# Substitutions in a nanobody against a lipocalin-like protein

The target is a lipocalin-like protein from Flavobacteriaceae.

Target sequence: MKILGLNFFLGLTMAMAIQSCDNDDDGKGQENDITGQWHLYQRFDGDGIDPVDNGKTLTFTEENNFIDSFLPDCQGTFSMDNDTITIDMPCKDEPIQYVFSFEEMNLILVELPSTCDEGCYDIYKKK

Starting nanobody, numbered sequentially along the chain: EVQLVESGGGVVQPGGSLRLSCVASRIIVSKKIMAWYRQTPGNQRDWLATIFPGGYKMYADSVKGRFTVSRDNAKNTVYLQMNSLRPEDTALYYCRDLKNDYWGQGTLVTVSS

Predicted complex (target, then binder):
Amino acid sequence: MKILGLNFFLGLTMAMAIQSCDNDDDGKGQENDITGQWHLYQRFDGDGIDPVDNGKTLTFTEENNFIDSFLPDCQGTFSMDNDTITIDMPCKDEPIQYVFSFEEMNLILVELPSTCDEGCYDIYKKK
Amino acid sequence: EVQLVESGGGVVQPGGSLRLSCVASRIIVSKKIMAWYRQTPGNQRDWLATIFPGGYKMYADSVKGRFTVSRDNAKNTVYLQMNSLRPEDTALYYCRDLKNDYWGQGTLVTVSS
């Protein structure tokens, strides 16, 4: 593989000719909606991205229902505003807020307020 | 292959400002989790800021209020605006495609009178 780090570096004097061969991700933005089942498989803890064993599954339905597989008796609802999801669960005293984004086909969730100083976040893949 | 090329470093007096650039090839920075780090001569590499695909930004406490991460999607470039620079900001600064673990070679910032 190869990011050949450096050389490539110069490689080529680079040219910075950013060739946009890979610029056709535009369509994914419209197909990357939150609806469906998402399995937690990685987490960034401020230092690096680590695998998560036996991670939970989050389900967001078309009817705005929210299910956390670790809290099966506490089905909630969600709403979205810009890049924020607000989840209201009957077993929680306060709504849960996430900032969400997509990288490729992965859902990235950042819980607010942050649970760690370096801005931890969770990475989910579609089931 | 993916390349990340940092630039904009240099020598600046305390209190000054610099803007670093990270130009990417073969990835689209607006679709990636992009981050800035710095490494001081004591061989620490410290996280500074992250910008997420949706535009959300996070900062280390040591630089909050002084540094701003941003991007220009048309130029496929991520920026780090550094204001109110201090001698302890002297370091080699790197950008990183964080999830895929690609790094640039770094650009040196020296803050000295």

Every structure and every change in binding described here is a computational prediction, not a measurement.

## Trial 1: Y to L at position 56

The binder's Y56, in CDR2, rests against target V99 and V110. Replacing it with leucine is predicted to impair binding, so the starting design remains the parent. The variant cannot be placed reliably on the target. Leucine is also hydrophobic, but may lack the reach to cover these valines.

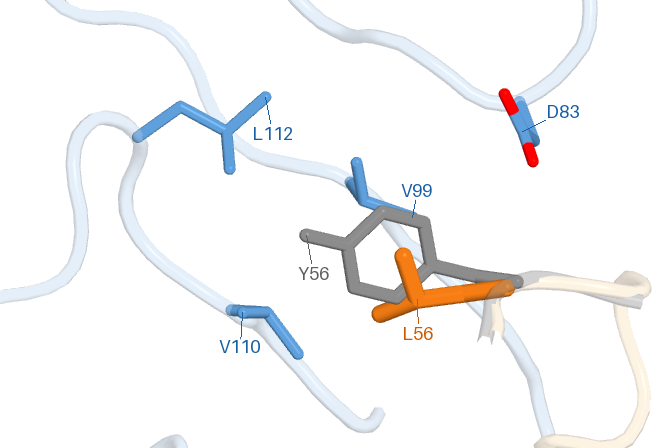
Y to L at position 56, overlaid on the parent's pose near target V99 and V110, with the old side chain gray, the new one orange and target residues blue. In every panel, a dashed line is a polar contact in that particular model; a bond that most other predictions lack is treated as absent in the text.

## Trial 2: L to N at position 98, Y to G at position 102

Both substitutions lie in CDR3, where L98 touches target F44 and I49 and Y102 has no lasting partner. Predicted affinity rises sharply, and the variant becomes the parent.

N98 stays against F44 as the binder shifts. Framework Y37 gains a hydrogen bond to the backbone of target G46, and framework W47 reaches target D117 and G119, while binder P53 loosens from target S101 and F102. The new seating may explain the gain, though neither substitution is tested alone.

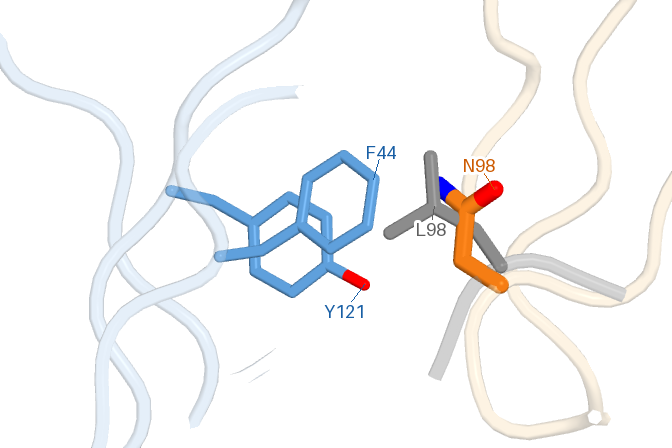
L to N at position 98 near target F44 and Y121, with the old binder overlaid on the new pose.

## Trial 3: P to V at position 53, N to L at position 98, N to D at position 100

In the parent, P53 of CDR2 grazes target S101 and F102, N98 meets target F44, and N100 makes no steady contact. Predicted binding is much weaker, and the parent is kept. No dependable complex emerges to show which substitution is responsible.

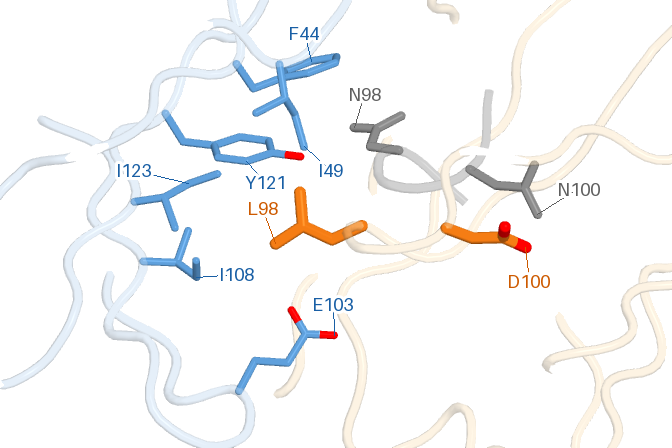
N to L at position 98 and N to D at position 100, with target F44, I49, E103 and Y121.

## Trial 4: I to T at position 33

I33, in CDR1, lies against target E103, I108 and Y121, and its backbone hydrogen-bonds to E103. With threonine, predicted affinity falls steeply, and the parent stays. The binder's placement becomes uncertain. Threonine keeps the branched shape but is smaller and polar, probably a poor match for the nonpolar surfaces of I108 and Y121.

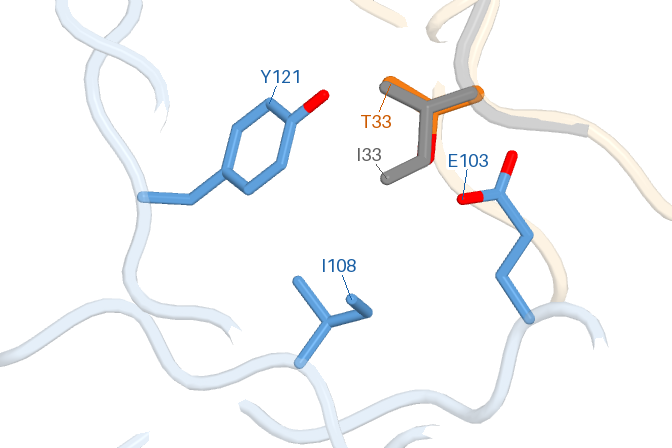
I to T at position 33, overlaid on the parent's pose beside target E103, I108 and Y121.

## Trial 5: F to R at position 52, N to I at position 98

F52, in CDR2, covers target I108, V110 and Y121, while binder N98 touches target F44. The pair is predicted to impair binding severely and is dropped. The model finds no convincing arrangement. Putting a charge on a hydrophobic patch is a plausible cost, but losing N98 may also contribute.

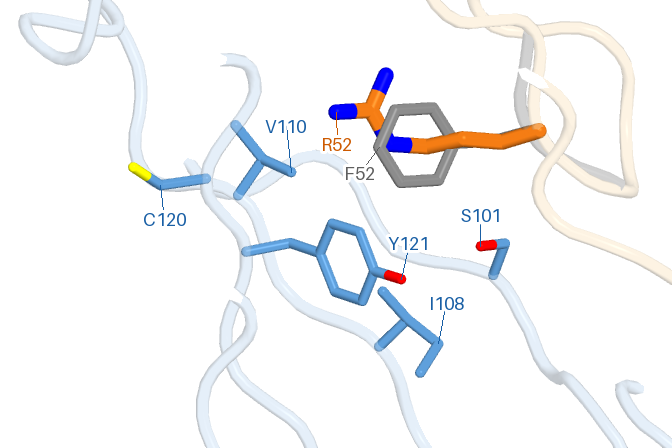
F to R at position 52, overlaid on the parent's pose near target I108, V110 and Y121.

## Trial 6: Y to F at position 56, N to L at position 98, K to I at position 99

The binder's Y56 touches target V99, and its N98 touches target F44. Its K99 lies along target I49 and forms a salt bridge with target E104. Predicted binding is far weaker, leaving the parent in place. All three substitutions remove polar groups, but without a trustworthy pose their effects cannot be traced.

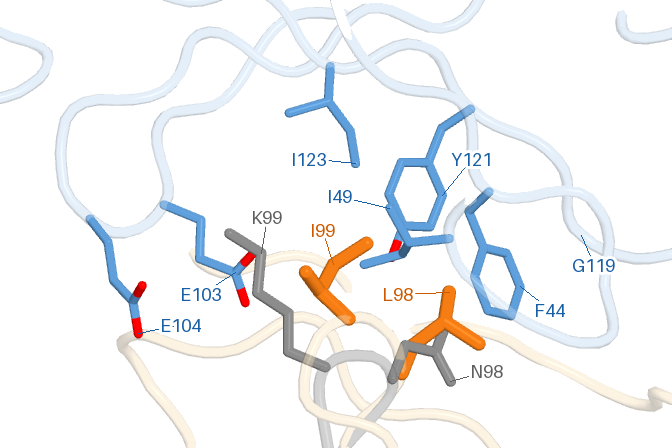
K to I at position 99 and N to L at position 98, overlaid on the parent's pose near target F44, I49 and E104.

## Trial 7: K to R at position 32

K32, in CDR1, forms a salt bridge with target E104. Arginine is predicted to improve binding and is carried forward.

R32 pairs with both E103 and E104 of the target, probably because its broad guanidinium group can span neighboring carboxylates. Binder D61 and R96 also gain contact with target D117 and F44, respectively, while binder K99 leaves target I49 to lie against E104.

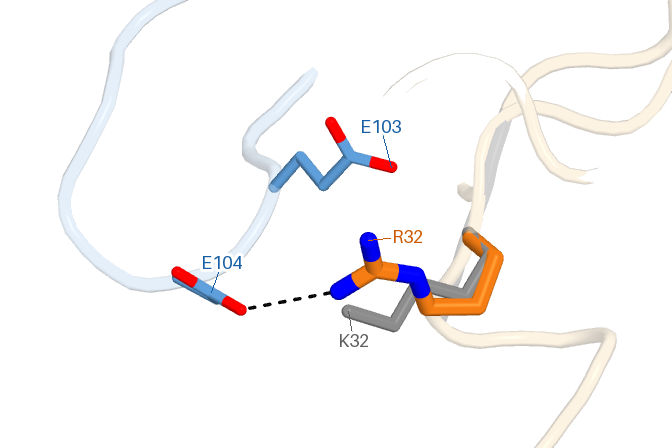
K to R at position 32, with target E103 and E104.

## Trial 8: I to T at position 33, P to V at position 53, K to L at position 99

The parent's I33 contacts target E103, I108 and Y121, its P53 skims target S101 and F102, and its K99 engages target E103 and E104. Predicted affinity falls, and the parent is unchanged.

In a shifted pose, L99 reaches target I49, E103, I108 and I123. T33 adds a hydrogen bond to E103 but gives up I108 and Y121, and binder R32 loses its salt bridge to E103. These losses may outweigh the leucine's new contacts.

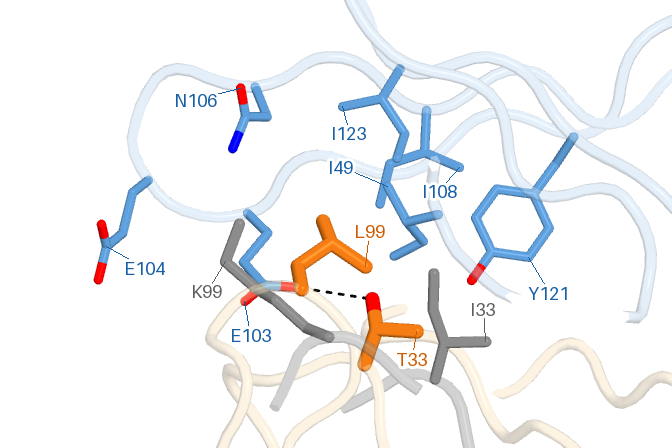
K to L at position 99 and I to T at position 33, with target I49, E103, I108 and Y121.

## Trial 9: P to V at position 53

Here valine alone replaces P53, which only brushes target S101 and F102. Predicted binding is much weaker, so the parent stands.

V53 meets target E103 and the binder moves, breaking the links from its R32 to E103, its Y37 to target G46 and its D61 to target D117. Proline restricts the backbone, so in this parent it may matter more for loop shape than for contact.

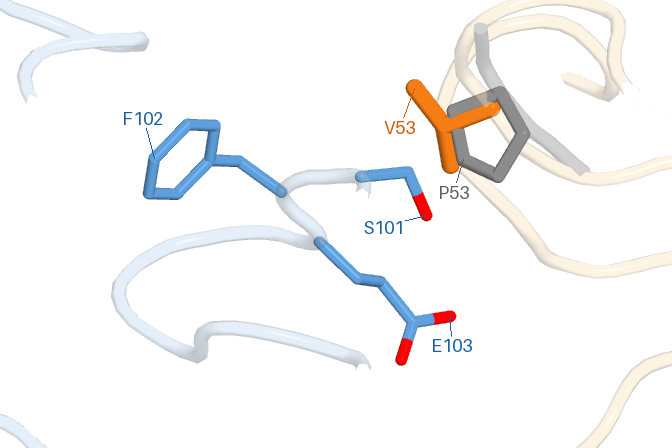
P to V at position 53, with target S101, F102 and E103.

## Trial 10: P to V at position 53, K to L at position 99, G to Y at position 102

Binder P53 sits at the edge of target S101 and F102, binder K99 touches target E103 and pairs with E104, and binder G102 has no steady partner. Predicted affinity rises, and all three substitutions pass into the parent.

The pose shifts, bringing V53 against target F102 and L99 against target I49, E103 and Y121. Binder N100 hydrogen-bonds to E103, which loses its salt bridge with binder R32. Because valine alone fares badly, the recovery depends on L99, Y102 or both. Leucine's nonpolar contacts offer a reason, whereas contacts explain no role for Y102.

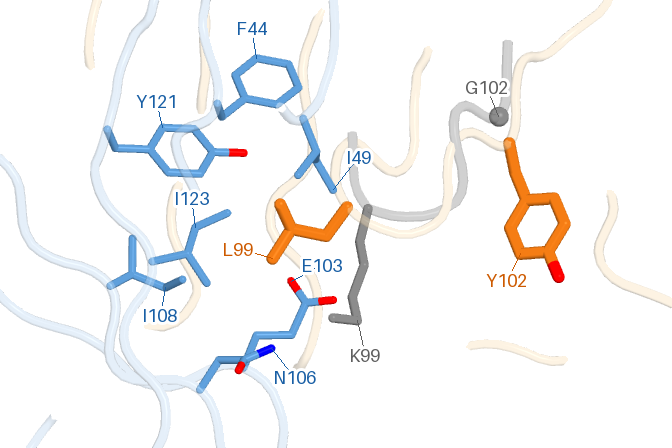
K to L at position 99 and G to Y at position 102, with target I49, E103 and Y121.

## Trial 11: F to S at position 52, Y to I at position 56, L to V at position 99

The binder's F52 covers target I108, V110 and Y121, its Y56 meets target V99, and its L99 touches target I49, E103 and Y121. Shrinking all three is predicted to impair binding greatly, and none is kept. No reliable pose remains, plausibly because too much hydrophobic surface is removed at once.

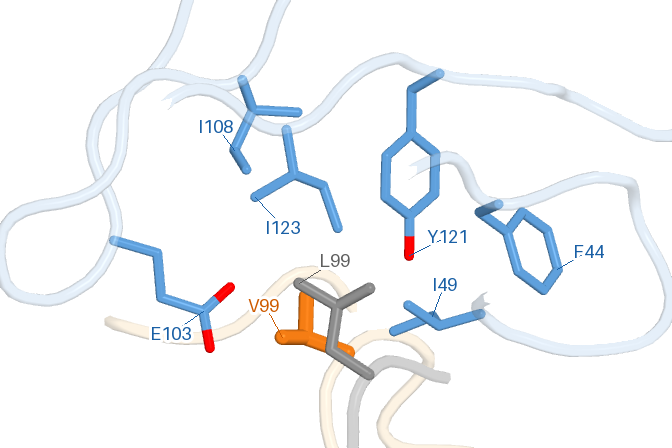
L to V at position 99, with target I49, E103 and Y121.

## Trial 12: Y to F at position 56, R to L at position 96

Binder Y56 contacts target V99. R96, in CDR3, leans on target F44 and hydrogen-bonds to the backbone of target D47. Predicted binding is weaker, and the parent is retained.

F56 preserves the valine contact, whereas L96 has no lasting hold on the target. This points to the loss of arginine's reach and hydrogen bonding, although a role for the tyrosine hydroxyl is not excluded.

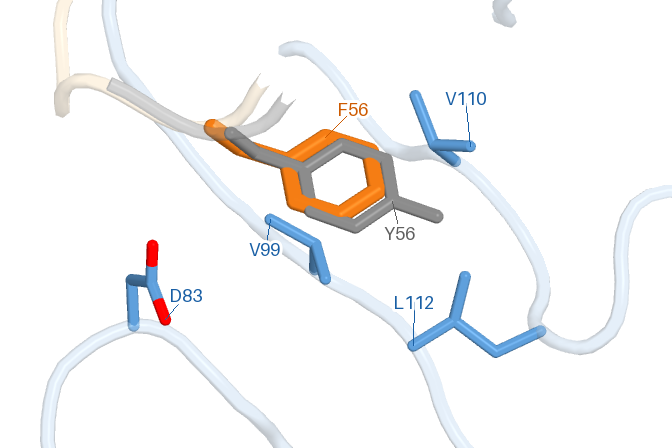
Y to F at position 56, with target V99, V110 and L112.

## Trial 13: K to P at position 31, Y to E at position 56, N to I at position 98

K31, in CDR1, grazes target E103, and binder Y56 touches target V99. Binder N98 meets target F44 and, in this parent, hydrogen-bonds to target Y121. Predicted affinity falls sharply, and the variant is discarded. Its placement is unresolved. A constrained CDR1, a charge beside valine and a lost hydrogen bond are all possible causes.

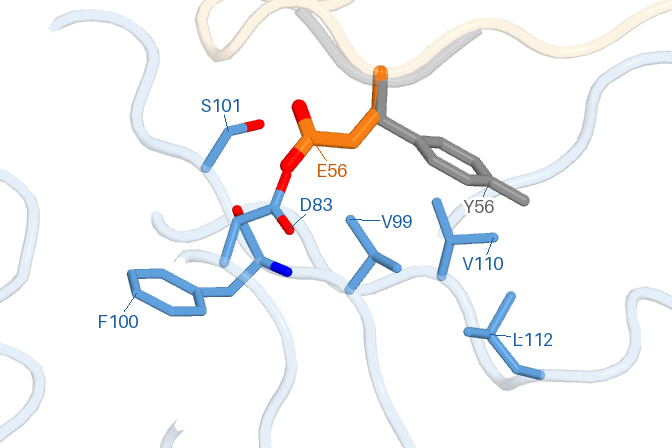
Y to E at position 56, overlaid on the parent's pose near target D83, V99 and V110.

## Trial 14: Y to W at position 56, N to V at position 98, L to I at position 99

The parent's Y56 contacts target V99, its N98 target F44 and Y121, and its L99 target I49, E103 and Y121. Predicted binding is far weaker, so the parent stays. The model settles on no clear complex. Valine cannot supply asparagine's side-chain hydrogen bond, and the altered shapes at 56 and 99 may add to the cost.

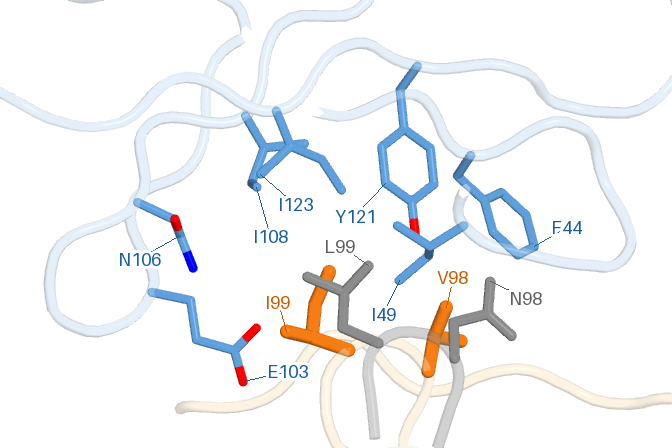
L to I at position 99 and N to V at position 98, with target F44, I49 and Y121.

## Trial 15: F to Y at position 52, L to P at position 99, N to S at position 100

Binder F52 lies over target I108, V110 and Y121. In CDR3, L99 touches target I49, E103 and Y121, and N100 hydrogen-bonds to E103. The combination is predicted to impair binding heavily and is not adopted.

The binder shifts: Y52 retains only V110, P99 meets target F44 and I49, and S100 has no steady partner. Hydrogen bonds from binder I33 and N98 also disappear, suggesting a general loss of fit around E103 and Y121.

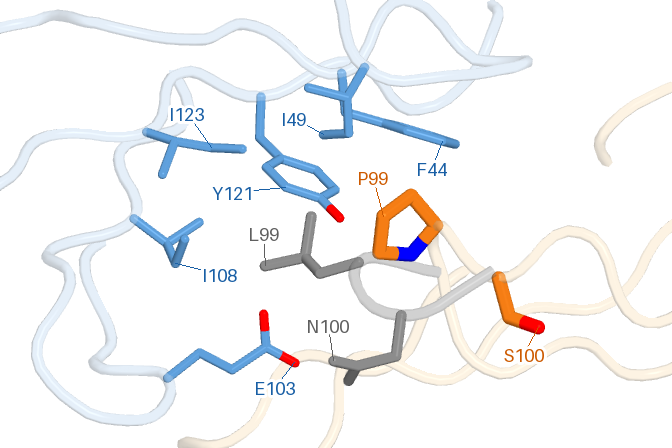
L to P at position 99 and N to S at position 100, with target F44, I49, E103 and Y121.

## Trial 16: I to F at position 33

Binder I33 sits against target I108 and Y121, with its backbone hydrogen-bonded to target E103. With phenylalanine, predicted affinity falls steeply, and the parent is kept.

F33 touches target S101, E103, I108 and Y121, but the backbone hydrogen bond is gone and binder F52 loses I108 and Y121. The larger ring appears to gain its contacts by crowding out a neighbor.

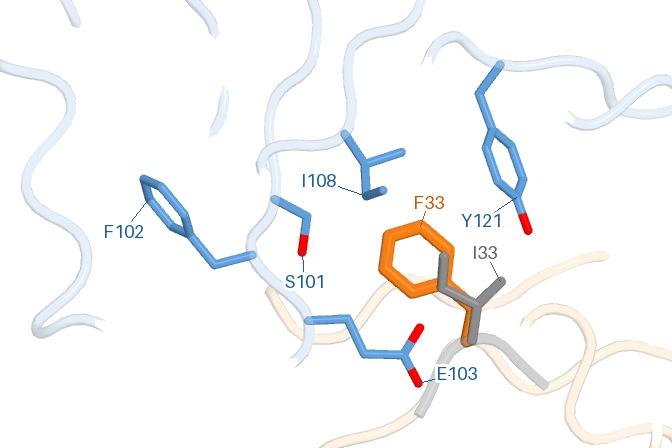
I to F at position 33, with target S101, E103, I108 and Y121.

## The resulting design

The best design is that of trial 10, with predicted binding far stronger than at the start. It carries K to R at position 32, P to V at position 53, L to N at position 98 and K to L at position 99. Position 102 is back to tyrosine.

Final sequence: EVQLVESGGGVVQPGGSLRLSCVASRIIVSKRIMAWYRQTPGNQRDWLATIFVGGYKMYADSVKGRFTVSRDNAKNTVYLQMNSLRPEDTALYYCRDNLNDYWGQGTLVTVSS

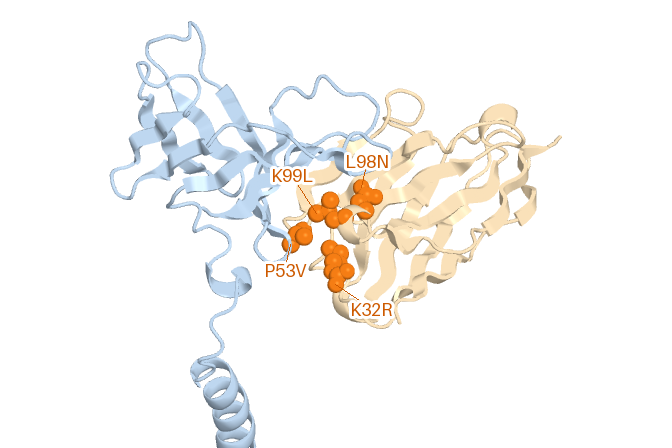
The whole final complex, with the target pale blue, the binder pale orange and side chains that differ from the start as orange spheres.

## What this target wants from a binder

The predictions favor closely fitted hydrophobic cover for the target's strands. Binder I33 and F52 share target I108 and Y121, binder Y56 covers target V99, and binder L99 reaches target I49 and Y121. Single substitutions support isoleucine over threonine or phenylalanine at 33, and tyrosine over leucine at 56.

Around this patch, they favor polar partners. Arginine outperforms lysine at 32, beside target E103 and E104, although its salt bridges do not persist in the final pose. In CDR3, R96, N98 and N100 hydrogen-bond to target D47, Y121 and E103, respectively, while framework Y37 and W47 hold the target's loops. The preferences at 52 and in CDR3 are less certain because they rest on combined substitutions.

The predictions argue against resizing position 33, shrinking or charging the aromatic residues at 52 and 56, and putting hydrophobic side chains at 96 or 98. Valine at 53 is favored only alongside L99 and Y102, and is best avoided as a lone substitution.